# A nanobody against an Mrr-like N-terminal domain protein

The target was the restriction system protein Mrr-like N-terminal domain-containing protein from Candidatus Muproteobacteria.

Target sequence: MNERRFVKQYAKSLSGGPKKFVAILAYLAKGDTSKEVSLNEIEQLWNRTSSKALLGMKFNRFFPTTAKEHGWVNSRKRGLYSLDRSWKDIFSND

Starting nanobody, numbered sequentially along its chain: EVQLVESGGGLVQPGGSLRLSCAASGRTSSLVAMAWFRQAPGQEREFVAGIALMINLTLYADSVRGRFTNSRDNSKNTLYLQMNSLRAEDTAVYYCAAAEKYSRRKQYSPSGYDYWGQGTLVTVSS

Structure prediction before any mutation:
């Protein structure tokens, strides 16, 4: 149940898929910028929580790309993502 | 349903350090946010530091950034505030607060929090 509560409390209200992607990564990494998380694991959590009452959108392959372009996440190896130190900025534009 | 108990306050000289603790008990699994606020005589409670528990997002008031550090012990539901380089203006009663619902709009305001401790006094005096 924790992932549904996480989505309702933190991710649902974020504007746009890229920020929601970063929030899910933060949840799985427990905020640890040194931890790498597989894209598959992020996408599976997304798919379990994509309903209208939760994330409210389907996963889109451009969300990780856009998050990288903003500098919120890093990917040094294909299919693995980690939080950048700036990741907390996803919460500052609301 | 949730009780918060602060400890660790005391008298300290400027430049000194203190570590505050906030022990949460009761239905703590429902909590999503915790914070420290402080209140000096004649002032309103002001935000000091906070944490979004499920993602370990730590937030700090500008006046304490770089000097104070939030941390927690997941096994005991205890929030710590390490206060270094203390100044006279840090003198206040420090309150622990917790919320079952995260509000980005109210996270810096007392109104964003459901549960409160009784406070612990910190006095910074030469």
């Amino acid at each position: 149940m924790n992932e549904r509560r996480f989505v309702k409390q933190y991710a649902k209200s974020l504007s746009g898929g890229p920020k929601k992607f970063v929030a899910i990564l933060a949840y799985l990494a427990k905020g640890d910028t040194s931890k790498e998380v597989s894209l598959n694991e992020i996408e599976q959590l997304w798919n379990r929580t994509s309903s209208k009452a939760l994330l409210g959108m389907k996963f889109n392959r451009f969300f990780p790309t856009t998050a990288k372009e903003h500098g919120w996440v890093n990917s040094r190896k294909r299919g693995l993502y980690s939080l950048d130190r700036s990741w907390k900025d996803i919460f500052s534009n609301d | 349903e949730v009780q918060l108990v602060e400890s660790g306050g005391g008298l300290v000289q400027p430049g000194g350090s203190l570590r505050l603790s906030c022990a949460a008990s009761g239905r703590t699994s429902s909590l999503v946010a915790m914070a420290w606020f402080r209140q000096a005589p004649g002032q309103e409670r002001e935000f000091v530091a906070g944490i979004a528990l499920m993602i370990n997002l730590t937030l700090y008031a500008d006046s304490v950034r770089g000097r104070f550090t939030n941390s927690r012990d997941n096994s005991k539901n205890t929030l710590y505030l390490q206060m270094n380089s203390l100044r006279a203006e840090d003198t206040a009663v420090y309150y622990c607060a917790a919320a079952e619902k995260y509000s980005r709009r109210k996270q810096y305001s007392p109104s964003g929090y459901d549960y409160w401790g009784q406070g612990t006094l910190v006095t910074v005096s030469s």

Nothing was measured in a laboratory: all structures and effects on binding are computed predictions.

## CDR2 and the target's aromatic residues

The first mutant changed L to W at position 53 of the binder, in CDR2, and scored below the parent sequence, meaning the best design up to that point. L53 had made a backbone hydrogen bond with the target's Y10, whereas the mutant could not be placed reliably on the target. Tryptophan offers the same backbone groups, so its bulk may have disturbed the loop that presented them.

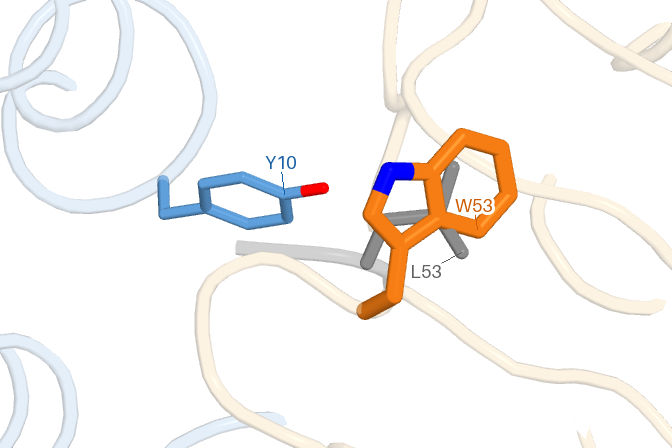
L to W at position 53 near the target's Y10, with the old side chain gray, the new one orange and target residues blue. Dashes in these pictures mark polar contacts in a single prediction; the text counts only contacts that most of the models share.

Changing I to T at position 55 was predicted to impair binding severely. I55 had nestled among the target's F6, Y10, A26, Y27, W87 and F91, and without it no dependable binding mode emerged. Threonine is branched like isoleucine but smaller and polar, probably a poor filling for such a hydrophobic pocket.

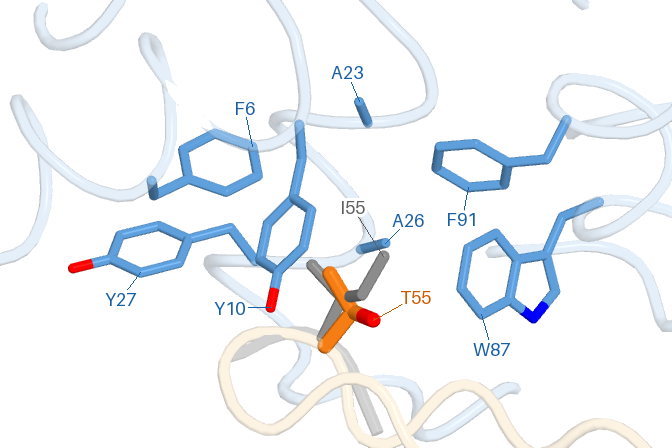
I to T at position 55, laid onto the earlier design's pose, with the target's F6, Y10, A26, Y27, W87 and F91.

A mutant with A to R at position 52 came out far behind in the prediction. The methyl group of A52 had rested against the target's Y10, and with arginine the position of the nanobody became uncertain. A long, charged side chain likely found too little room there.

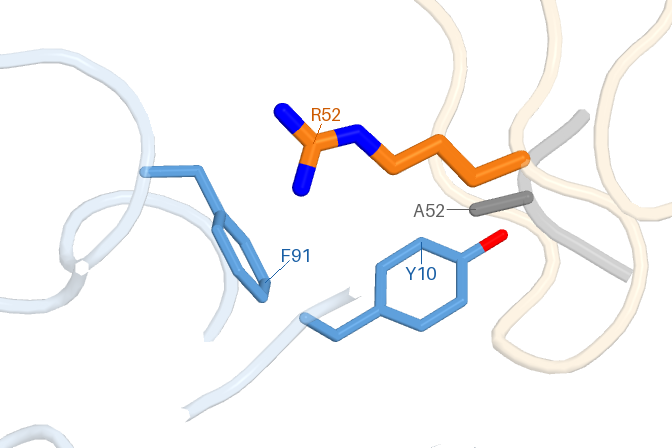
A to R at position 52, with the target's Y10 and F91.

## CDR3 beside the target's F91

In CDR3, R to N at position 104 scored below the parent sequence. R104 had both lain against the target's F91 and hydrogen bonded to its backbone. Asparagine kept the packing but lost the bond, which suggests that it was too short to do both jobs.

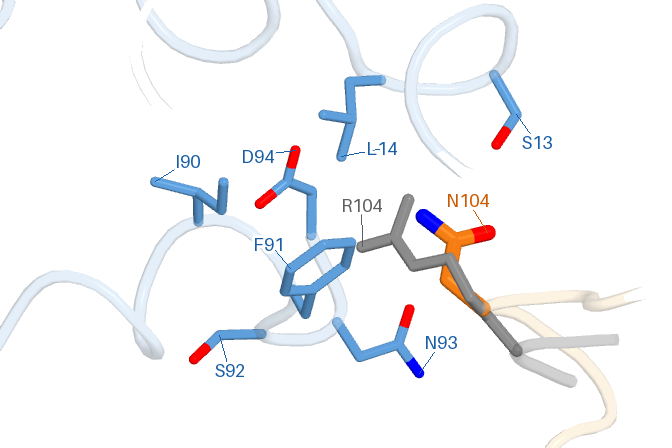
R to N at position 104, with target residues including S13, L14, F91 and D94.

The edit R to T at position 104 fell much further behind in the prediction. The modelled complex was too uncertain to show whether either contact with the target's F91 survived. Since both replacements were short and neutral, arginine's reach, its charge or both probably mattered.

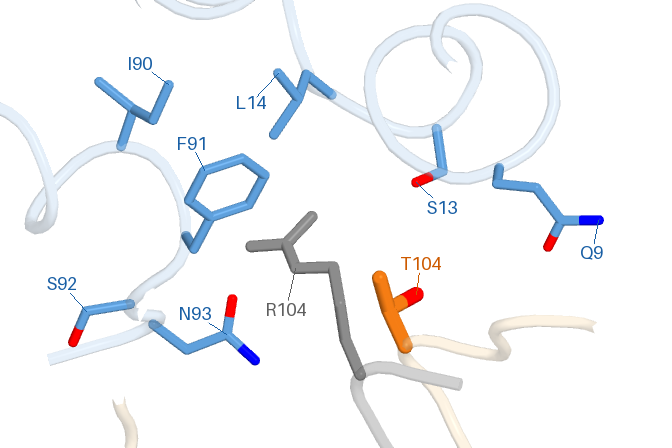
R to T at position 104, with target residues including S13, L14, F91 and S92.

## CDR2 along the target's W87 and K88

Changing T to I at position 58 was predicted to improve binding, and this mutant became the parent sequence. T58 had hydrogen bonded to the target's K88, while I58 only grazed that residue. The contacts do not explain the gain, but the threonine's hydrogen bond was evidently dispensable in the model.

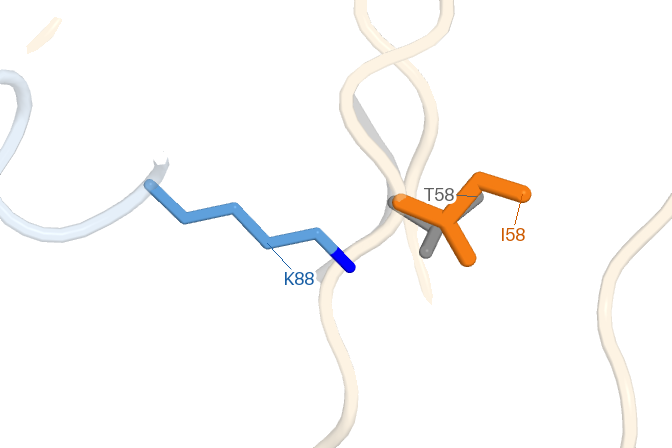
T to I at position 58, beside the target's K88.

Next door, L to D at position 57 scored far below the parent sequence. L57 had covered the target's W87, K88 and F91, and the mutant had no well-defined place on the target. A nearby lysine can make aspartate look attractive, but the leucine probably used the hydrocarbon stem of K88 and the flanking rings, a surface ill suited to a carboxylate.

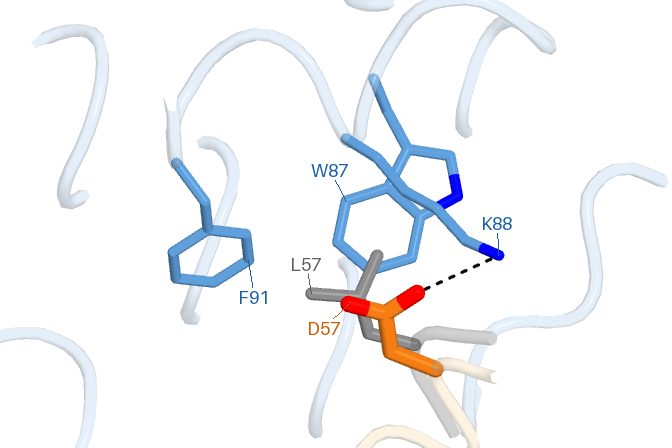
L to D at position 57, with the target's W87, K88 and F91.

## The target's helix from N2 to Y10

In CDR1, S to A at position 29 left predicted binding about the same, and the edit was not kept. The backbone hydrogen bond from S29 to the target's R5 gave way to a slight touch. Another, between the backbones of the binder's I55 and the target's G31, also disappeared. Neither seems to have contributed much.

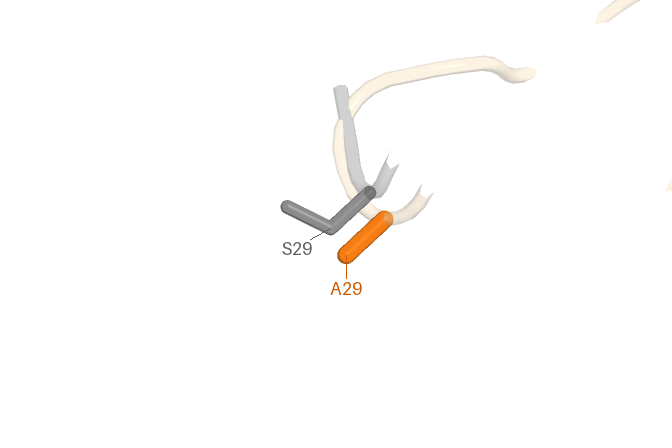
S to A at position 29, with no target residue close enough to be drawn.

The mutant with M to A at position 54 came out far behind in the prediction. M54 had stretched across the target's N2, R5, F6 and Y10, and the alanine version could not be positioned with confidence. A methyl group presumably left bare much of the surface that the long, flexible methionine had covered.

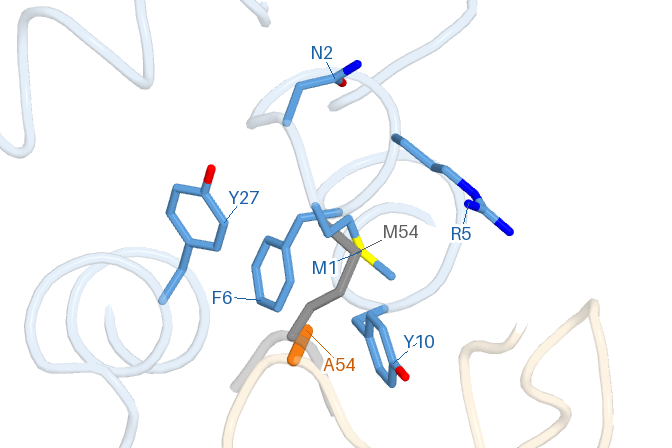
M to A at position 54, with target residues including N2, R5, F6, Y10 and Y27.

Changing K to N at position 101, in CDR3, scored level with the parent sequence, which stayed as it was. K101 had only brushed the target's Q9, whereas N101 hydrogen bonded to it, and the binder's E100 gained a backbone hydrogen bond with the target's R5. Such bonds may bring little net benefit when the same groups could bond to water instead.

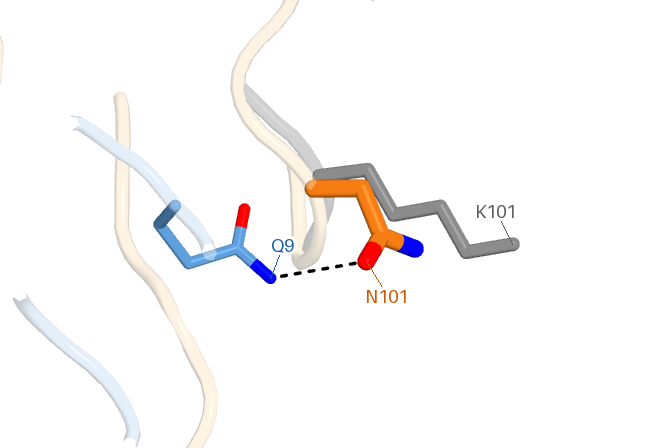
K to N at position 101, beside the target's Q9.

Two edits together, V to Y at position 32 and L to M at position 53, came out ahead in the prediction, and both were carried forward. V32 had leaned on the target's Q9 and made a backbone hydrogen bond with Y10. Y32 kept that bond and spread its packing across R5, Q9 and Y10, as a broad ring can along a helix.

L53 had only marginal contact with the target's Y10 in this parent sequence, while M53 formed a backbone hydrogen bond with it. The binder's M54 gained one to Y10 too, and its Q107 bonded to the backbone of the target's F91. The loops appeared better seated, although this mutant alone could not divide the credit between the edits.

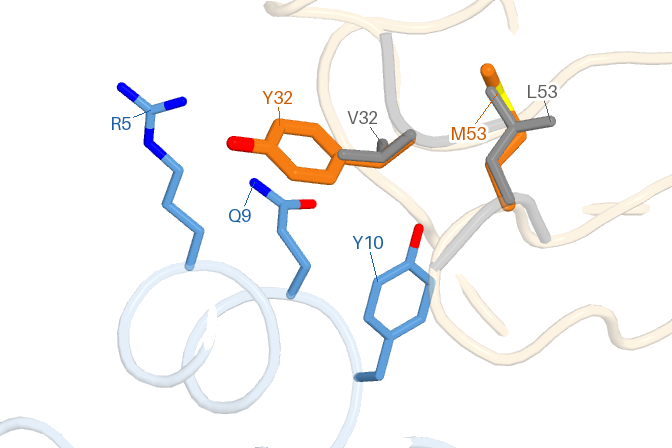
V to Y at position 32 and L to M at position 53, with the target's R5, Q9 and Y10.

## The aromatic pocket and its edges

Combining S to N at position 29 with I to L at position 55 was predicted to impair binding greatly, and no reliable complex emerged. S29 had by then been only lightly in touch with the target's R5, while I55 still filled the pocket lined by F6, Y10, A26, Y27, W87 and F91. Leucine matches isoleucine in size but branches differently, so a poor fit is plausible. The edit at position 29 may also have contributed.

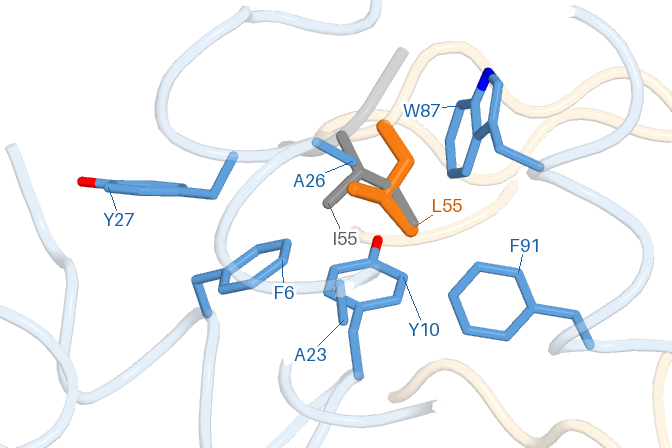
I to L at position 55, with the target's F6, Y10, A23, A26, Y27, W87 and F91.

The conservative edit R to K at position 105, in CDR3, scored above the parent sequence and was adopted. R105 had just reached the target's D94, and K105 kept the positive charge but made no lasting contact with the target. The contacts leave this gain unexplained.

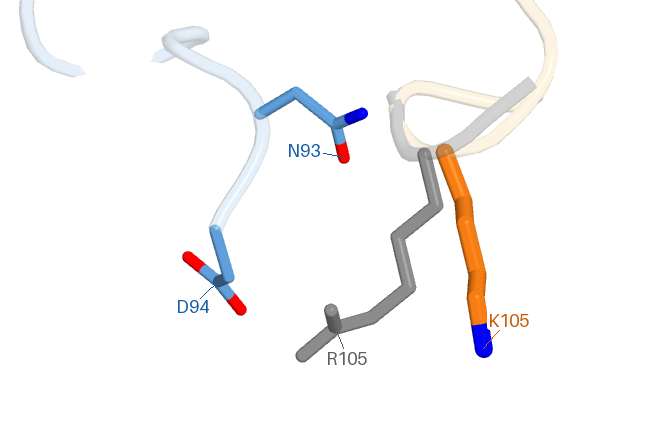
R to K at position 105, near the target's N93 and D94.

A mutant carrying L to I at position 57 and E to S at position 100 fell far behind in the prediction, with its placement unresolved. L57 had lain over the target's W87, K88 and F91, whereas E100 had scarcely met Q9. Isoleucine's branch near the backbone may have spoiled the fit, but the loss of the glutamate could also have altered CDR3.

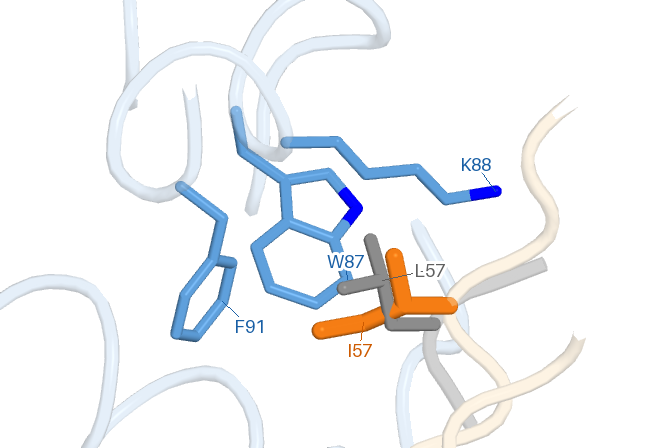
L to I at position 57, with the target's W87, K88 and F91.

## CDR1 and CDR2 around the target's Y10

With Y to Q at position 32 and I to L at position 58, the mutant scored below the parent sequence. Q32 only skimmed the target's R5, Q9 and Y10, losing the tyrosine's packing and backbone hydrogen bond. I58 had a backbone hydrogen bond with the target's K88 in this parent sequence, which shrank to a faint contact with L58. The binder's Y102 also lost its packing with the target's F91, and a new bond from the binder's R104 to the backbone of the target's S13 did not make up the difference. Either edit could have been responsible.

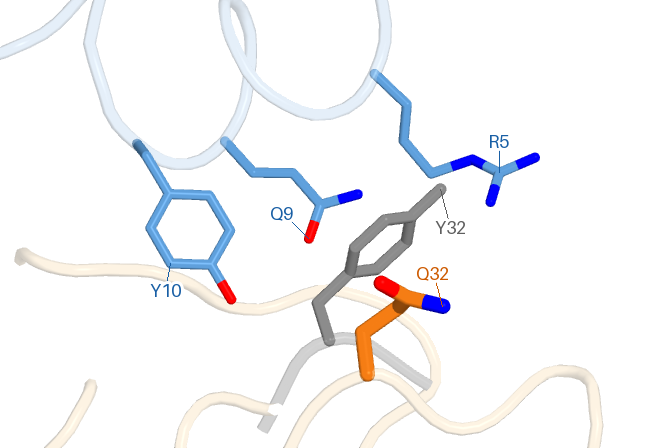
Y to Q at position 32, with the target's R5, Q9 and Y10.

Reverting Y to V at position 32, with no other edit, was predicted to impair binding sharply. V32 kept the backbone hydrogen bond with the target's Y10 but packed only against Q9, and the binder's M53 and M54 both lost their backbone bonds to Y10. New backbone bonds, from the binder's S30 to the target's R5 and from the binder's E100 to the target's Q9, did not compensate. This mutant isolated the tyrosine's value in this background and suggested that its ring also helped seat CDR2.

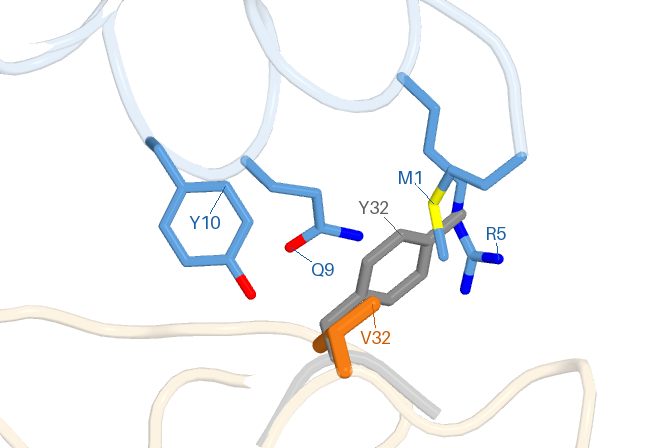
Y to V at position 32, with the target's M1, R5, Q9 and Y10.

The pairing of M to W at position 53 and M to D at position 54 came out far behind in the prediction and gave no trustworthy binding geometry. Both methionines had made backbone hydrogen bonds with the target's Y10, and M54 had also spanned N2, R5, F6, Y10 and Y27. Tryptophan at position 53 had already fared poorly alone, and aspartate put a short, charged group against aromatic rings, so both edits may have hurt.

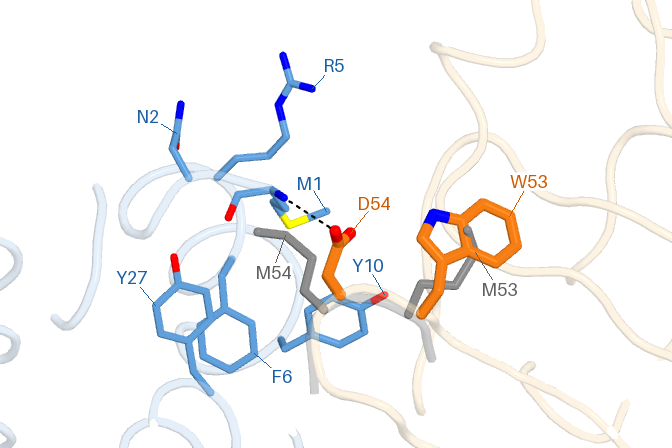
M to W at position 53 and M to D at position 54, with target residues including N2, R5, F6, Y10 and Y27.

## What the predictions favor for this target

The best design scored far above the starting nanobody and had a confidently modelled interface. It carried V to Y at position 32, L to M at position 53, T to I at position 58 and R to K at position 105.

Final sequence: EVQLVESGGGLVQPGGSLRLSCAASGRTSSLYAMAWFRQAPGQEREFVAGIAMMINLILYADSVRGRFTNSRDNSKNTLYLQMNSLRAEDTAVYYCAAAEKYSRKKQYSPSGYDYWGQGTLVTVSS

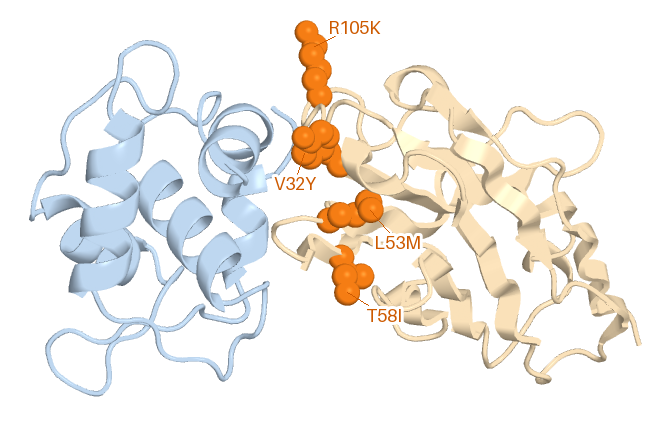
The whole final complex, with the target pale blue, the binder pale orange and the side chains that differ from the start as orange spheres.

The predictions favor a hydrophobic CDR2 shaped to the target's aromatic residues. That means a small alanine at position 52 against Y10, a long methionine at 54 across the helix, isoleucine at 55 in the pocket and leucine at 57 over W87, K88 and F91. They also favor tyrosine at binder position 32, along the target's R5, Q9 and Y10. Methionine at 53 accompanied it, but its own contribution was never isolated.

In CDR3, the predictions favor arginine at position 104, which in the final model lay against the target's F91 and formed a salt bridge with D94. Isoleucine at 58 and lysine at 105 were preferred for reasons the contacts did not reveal, while single edits at 29 and 101 made little difference. The binder's N56, Y102 and Q107 also contacted the target but were never varied.

The predictions argue against large side chains like arginine at 52 or tryptophan at 53, against shortening residues 32, 54 or 104, and against polar or charged groups in the hydrophobic core. Even swapping leucine and isoleucine at 55 or 57 deserves caution, although those swaps were only tried alongside other edits. Overall, they favor close, well-shaped packing around the target's Y10 and F91 over extra hydrogen bonds at the edge.